# Mutating a nanobody against a bacterial BrnT family toxin

Target toxin: MYDWDDAKREWTLETRGLDFADMDRFDWESALVANDGRADYGEVRFVAIGLLDGETCVVCYTHRGAGIRIISLRKASRKERNLYHGT

Starting nanobody: QVQLVESGGGLVQTGDSLRLSCAASGRTSNIFSMGWFRQAPGKERELVAAIIVFLGRTYYADFAKGRFTISRDNAKNMLYLRMSSLKPEDTAVYYCAANEAGIGVLREGDVDYWGQGTQVTVSS

The predicted pose of the binder on its target:
């Protein structure tokens, strides 16, 4: 289902207090999903703004096989929170 | 870039079951969600059921809960709708749909790819 680089997961947890493993609690049903607009050697990246344990977060991901690979996870900026909550 | 082809529609009787199929082809690896919409004569097209592909999580319109089941075979790129306990009010053209991006549950305005539709007619 979810895949990631282990070093990136550890870095994100240490520096941001967010754990990629917590994505099973991300509210995909209410998320705003968009194409990132960057192609990485034929691999399309997507960005989703949504709720993780009540916090508005932004996840960057790509499709891999039947699942997705988590690239980054961060808290949403004020502008991103306003966009998400104004939908 | 993605083609969707429905099949399995037809004329059935009240109480019957029917399985619709949707074959997806082309560049399908970036699909976020797939689903089924239906449109009865004189009515607006409405969501029947949807699935977030990489999660396998499903959503149903109220009229479909308990009677309809959406499923997907990833290996075959097939989307299914099994309809049971069919009623005359289920008579409609059923459309397969997919999107790569959008807001929340699959919304008609967020659909990137539509099938041609398959007619389901449920007689009394």
């Amino acid at each position: 289902m979810y895949d990631w680089d282990d070093a990136k997961r550890e870095w994100t947890l240490e520096t941001r207090g967010l754990d990629f493993a917590d994505m099973d609690r991300f509210d995909w049903e209410s998320a705003l999903v968009a194409n990132d607009g960057r192609a990485d050697y034929g691999e399309v990246r997507f960005v989703a703004i949504g709720l993780l344990d009540g916090e508005t977060c932004v996840v960057c991901y790509t499709h891999r096989g039947a699942g997705i690979r988590i690239i980054s996870l961060r808290k949403a900026s004020r502008k991103e929170r306003n966009l998400y909550h104004g939908t | 870039q993605v083609q969707l082809v429905e099949s399995g529609g037809g004329l059935v009787q009240t109480g019957d079951s029917l399985r619709l199929s949707c074959a997806a082809s082309g560049r399908t690896s970036n699909i976020f969600s797939m689903g089924w919409f239906r449109q009865a004569p004189g009515k607006e097209r409405e969501l029947v059921a949807a699935i977030i592909v990489f999660l396998g999580r499903t959503y149903y319109a109220d009229f479909a809960k308990g009677r309809f089941t959406i499923s997907r075979d990833n290996a075959k790129n097939m989307l299914y709708l099994r309809m049971s306990s069919l009623k005359p009010e289920d008579t409609a053209v059923y459309y397969c749909a997919a999107n790569e991006a959008g807001i929340g549950v699959l919304r008609e305005g967020d659909v990137d790819y539509w099938g041609q539709g398959t007619q389901v007619t449920v007689s009394s």

The site spans target helix residues W28 and E29 and strand residues including V33, F46 and H63. All three binding loops of the nanobody, CDR1 to CDR3, touch it. Numbering is sequential along each chain, and all mutations are in the binder. The structures and effects on binding described here come from computation, not from experiment.

## L to F at position 55, A to V at position 101

What does extra bulk do in CDR2 and CDR3?

Result: Computed binding drops sharply. Binder L55 originally rests against target W28, and binder A101 against target V33 and A34. The variant cannot be placed reliably, and neither mutation can be singled out.

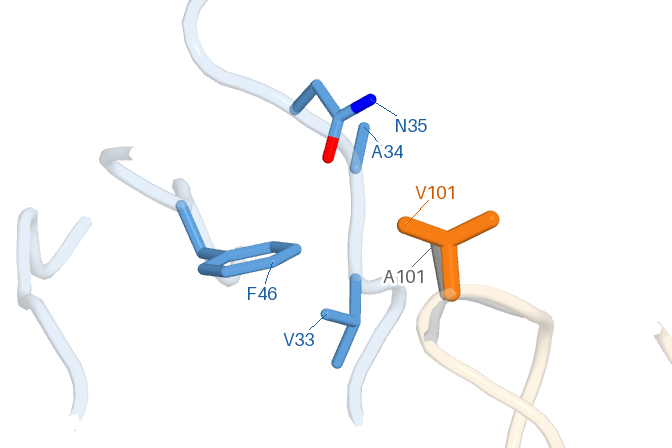
A to V at position 101 near target V33 and A34, with the old side chain gray, the new orange and target residues blue. Here and below, any dashes link polar atoms that lie close in one sampled model; only those that persist from model to model count as bonds in the text.

## L to I at position 55, G to N at position 104

How does a leucine isomer fare alongside a glycine replacement?

Result: The variant ranks far lower, with no dependable pose. Binder G104 normally hydrogen-bonds to target A31, backbone to backbone. Asparagine may strain that geometry, or isoleucine may fit target W28 poorly.

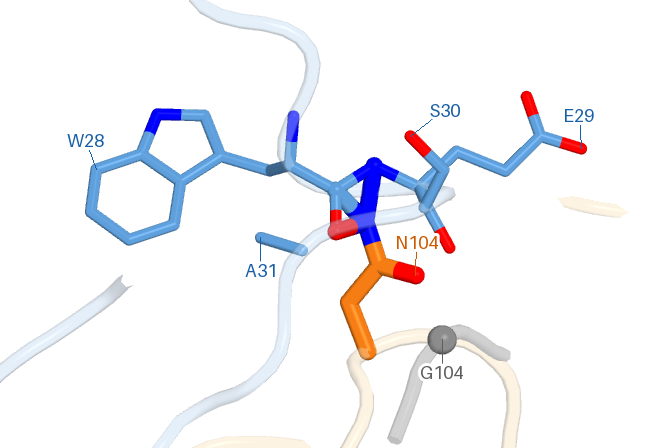
G to N at position 104 near target S30 and A31.

## I to E at position 31, V to S at position 105

What if these hydrophobic residues turn polar?

Result: Predicted affinity falls steeply. Beforehand, binder I31 grazes target H63, and binder V105 shares a backbone hydrogen bond with target E29. The new pose is too uncertain to explain the loss.

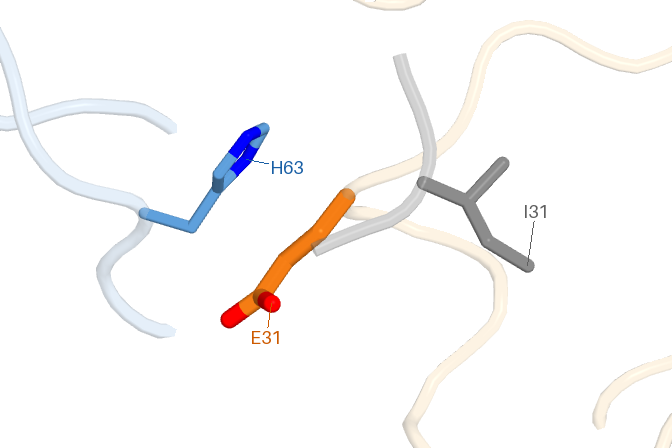
I to E at position 31, overlaid on the earlier pose near target H63.

## E to D at position 100

Does the length of this CDR3 acid matter?

Result: The variant is a much poorer predicted binder. Binder E100 lies against target F46. Aspartate may be too short to reach that ring, though no trustworthy pose confirms this.

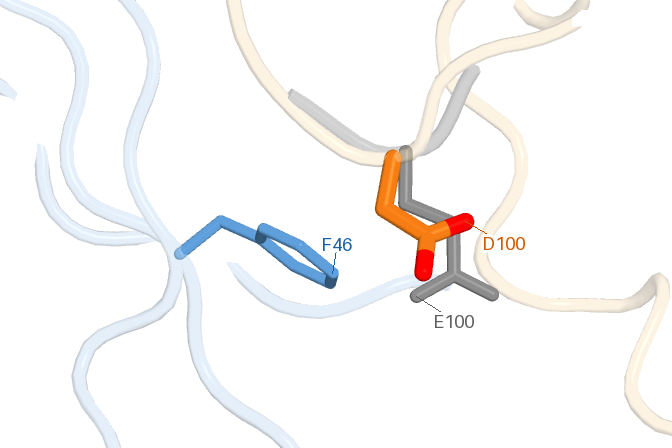
E to D at position 100 beside target F46.

## I to P at position 103

How does CDR3 respond to proline?

Result: Computed binding goes far down. Binder I103 brushes target A31 and L32, whereas proline brushes target E29 and A31. Binder A101 loses its packing against target V33, suggesting that the rigid ring distorts the loop.

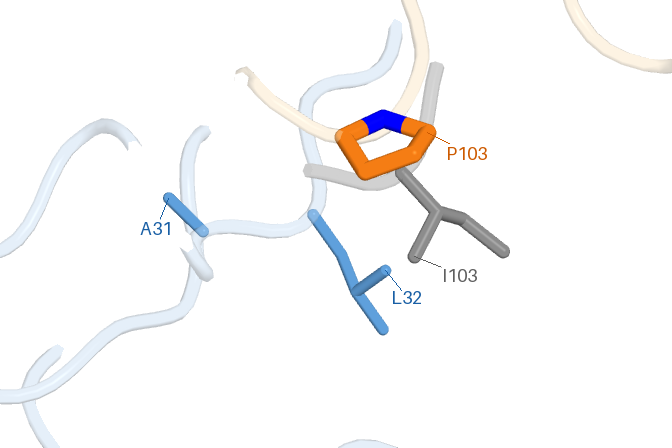
I to P at position 103 near target A31 and L32.

## R to S at position 57

What happens when CDR2 gives up a charge?

Result: The variant ranks lower. Binder R57 forms a salt bridge with target E29. Short, neutral serine keeps no lasting target contact, which probably explains the decline.

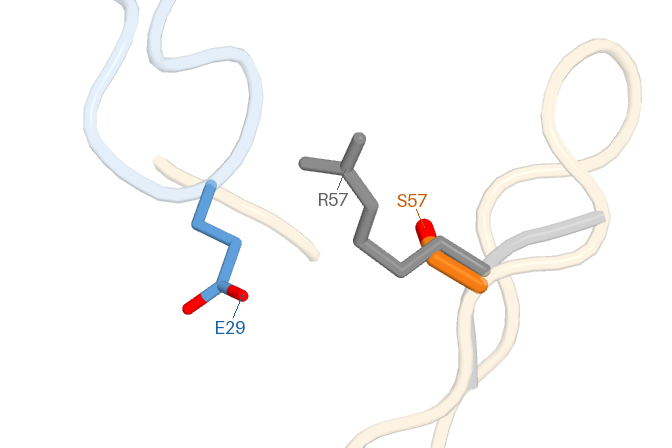
R to S at position 57 near target E29.

## F to W at position 54, E to F at position 100

What comes of adding aromatic surface?

Result: Predicted affinity falls greatly. Binder F54 nestles against target W28, G67 and I68, where tryptophan may be too large. However, binder E100, which meets target F46, also changes, and the new pose is unresolved.

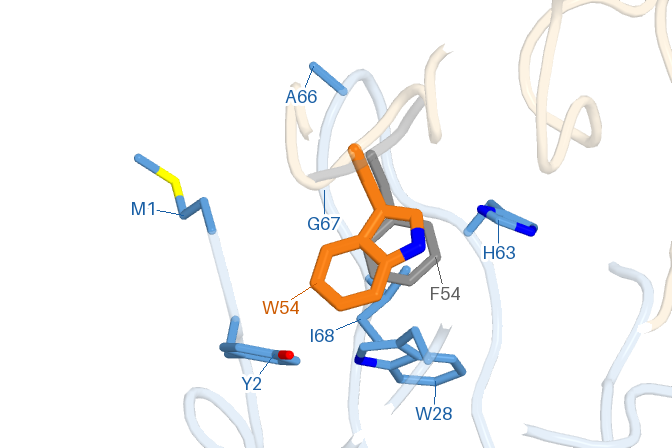
F to W at position 54 near target W28, G67 and I68.

## F to L at position 54

Can leucine stand in for the ring?

Result: This variant ranks far worse and has no reliable placement. Leucine is still hydrophobic, so target W28, G67 and I68 seem to favor phenylalanine's size and flat shape.

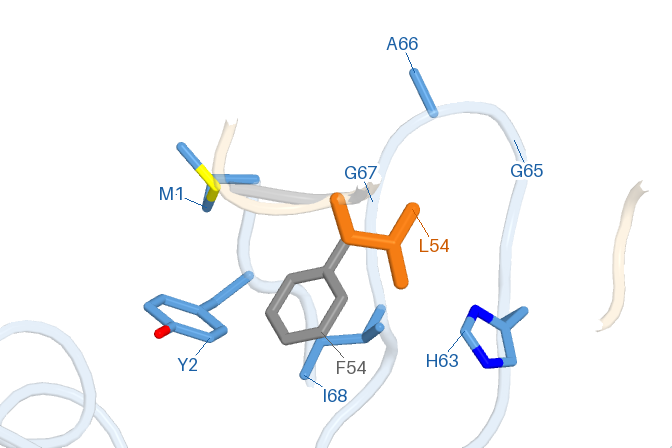
F to L at position 54, overlaid on the earlier pose near target G67 and I68.

## N to T at position 30

How does a branched polar residue fare in CDR1?

Result: Computed binding goes down markedly. Threonine keeps asparagine's packing against target V44, F46 and H63 and adds a backbone hydrogen bond to that histidine. These contacts do not explain the loss.

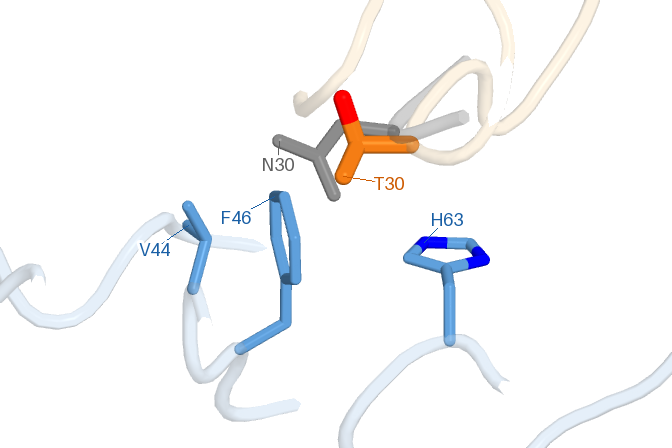
N to T at position 30 near target V44, F46 and H63.

## I to R at position 103

What does a long, positive side chain do here?

Result: Predicted affinity rises, and this variant replaces the start as the running best. Where isoleucine only skims target A31 and L32, arginine presses against target L32 and T87, probably thanks to its reach. Binder R57 stops packing against target E29 but keeps the salt bridge.

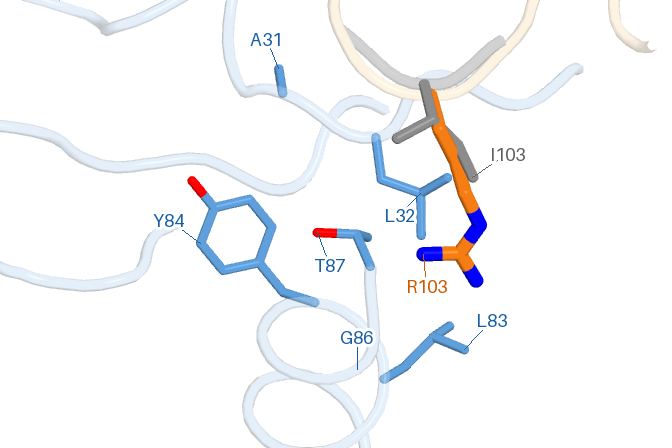
I to R at position 103 near target L32 and T87.

## F to V at position 54, G to Y at position 102

What if CDR2 loses a ring and CDR3 gains one?

Result: The variant ranks far below the running best, with an uncertain pose. Valine may underfill the space by target W28 and I68, while tyrosine may disturb binder G102's backbone hydrogen bond with target V33.

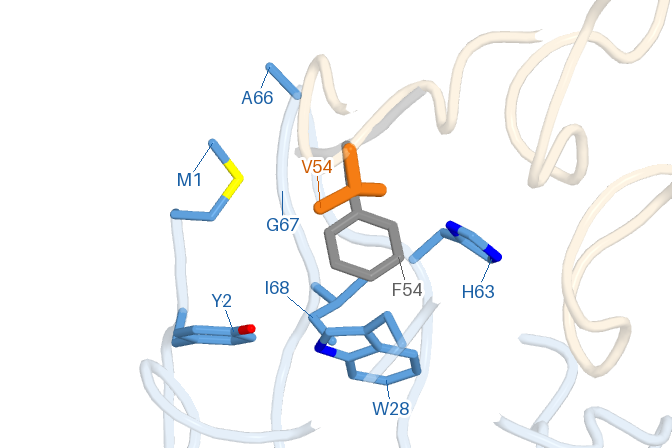
F to V at position 54, overlaid on the earlier pose near target W28 and I68.

## R to Q at position 103, G to Y at position 104

How do these neighboring mutations combine?

Result: They make a much poorer predicted binder. Glutamine merely grazes target A31 and L32, giving up arginine's packing. Tyrosine lies against target E29 but lacks glycine's backbone bond to target A31. Binder Y59 and E100 also lose contacts with target E29 and F46, respectively. Either mutation could be responsible.

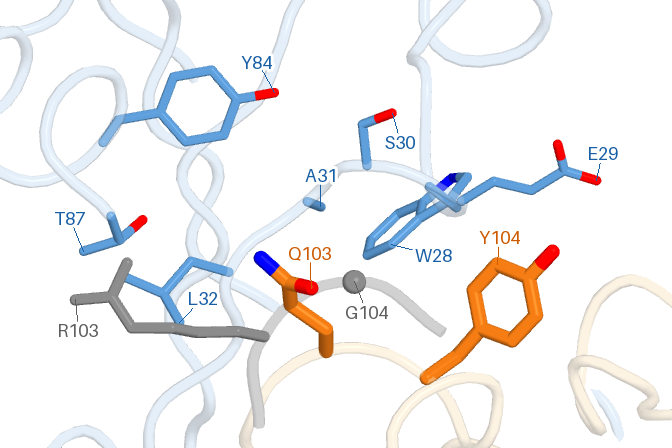
R to Q at position 103 and G to Y at position 104 near target E29, A31 and L32.

## F to M at position 32, R to D at position 57

What follows from a flexible side chain plus a charge reversal?

Result: Computed binding plunges, and no credible pose emerges. Binder F32's ring, which sits against target W28 and V33, is gone, and aspartate may repel target E29, arginine's former partner.

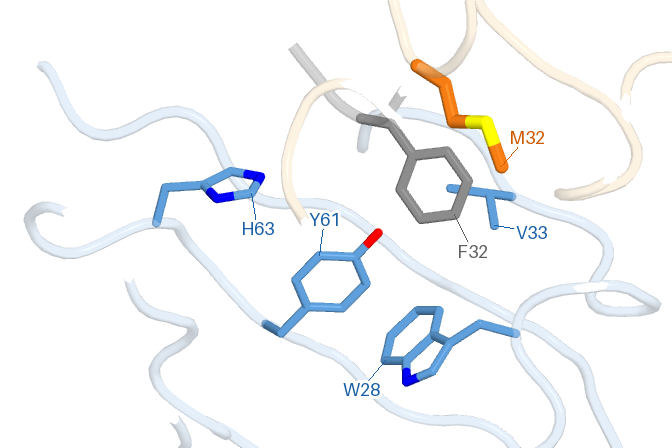
F to M at position 32 near target W28 and V33.

## R to N at position 57, E to V at position 100

What if both charged residues become neutral?

Result: Predicted affinity falls a long way. Asparagine loses the salt bridge to target E29, and binder Y59 loses its hydrogen bond there. Valine only skims target V33 and F46. New packing between binder L55 and target M1 apparently cannot compensate.

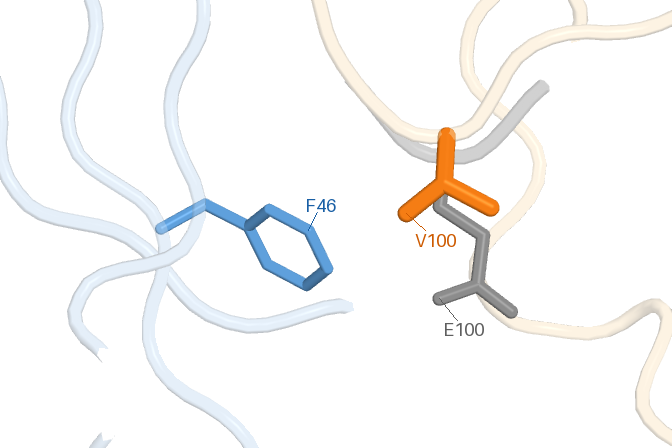
E to V at position 100 beside target F46.

## A to M at position 101

How does a longer side chain fare against the target's strands?

Result: It ranks far lower. Methionine retains alanine's contacts with target V33 and A34 and reaches target N35 and F46 too. The added contacts leave the loss unexplained, though crowding is possible.

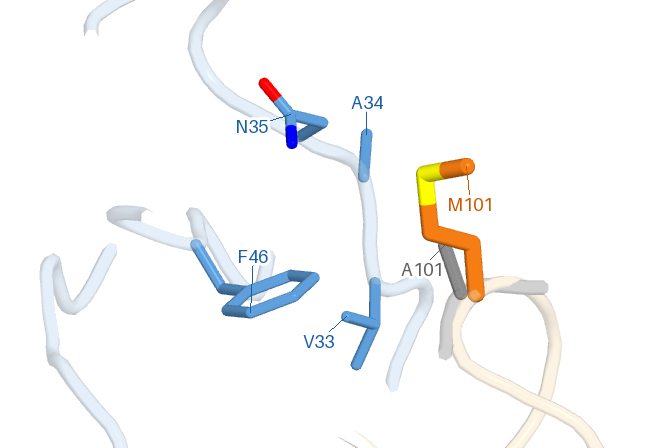
A to M at position 101 near target V33, A34, N35 and F46.

## S to D at position 29, Y to L at position 59

What do an acid in CDR1 and a leucine in CDR2 bring?

Result: Computed binding goes up, making this the running best. Binder D29, like serine, hardly meets target H63. Leucine loses tyrosine's hydrogen bond to target E29 but still packs there, now joined by binder I52 and V105. Closer packing may help, but neither mutation is tested alone.

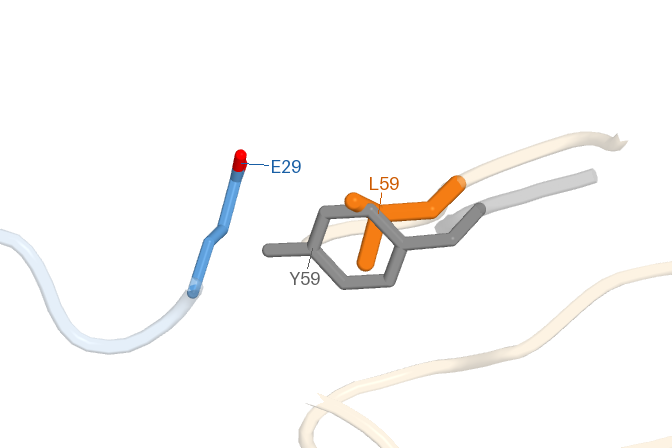
Y to L at position 59 beside target E29.

## What does this target want from a binder?

The overall best is a far better predicted binder than the start, with a confidently modelled interface. It carries S to D at position 29, Y to L at position 59 and I to R at position 103.

Final nanobody: QVQLVESGGGLVQTGDSLRLSCAASGRTDNIFSMGWFRQAPGKERELVAAIIVFLGRTLYADFAKGRFTISRDNAKNMLYLRMSSLKPEDTAVYYCAANEAGRGVLREGDVDYWGQGTQVTVSS

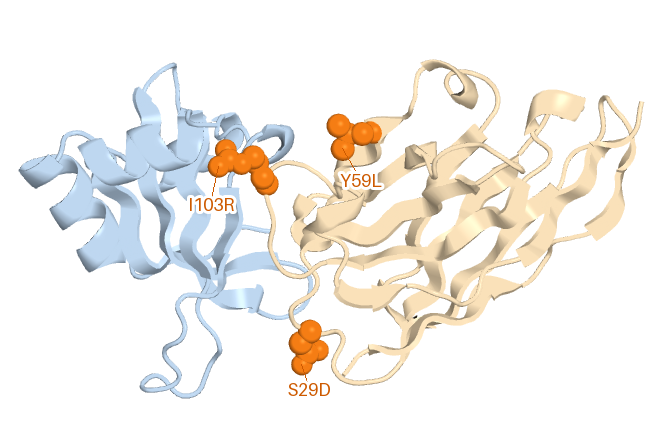
The final complex, with the target pale blue, the binder pale orange and mutated side chains as orange spheres.

The predictions favor hydrophobic cover for target W28 from binder F32, I52, F54 and L55, particularly phenylalanine at position 54. At target E29, they favor a salt bridge from binder R57 with nonpolar packing nearby.

In CDR3, the favored arrangement has binder G102, G104 and V105 making backbone hydrogen bonds to target V33, A31 and E29, respectively. It keeps glutamate at binder position 100 against target F46 and a small alanine next door. Binder R103 supplies reach, meeting target L32 and, in the final model, hydrogen-bonding to the backbone of target L83 and Y84.

The predictions disfavor removing the positive charge at binder position 57, shortening 100, enlarging 101, or placing proline at 103 or threonine at 30. Replacing binder G102 or G104 also looks risky, though that evidence comes only from paired mutations. Extra contacts alone do not guarantee higher predicted affinity.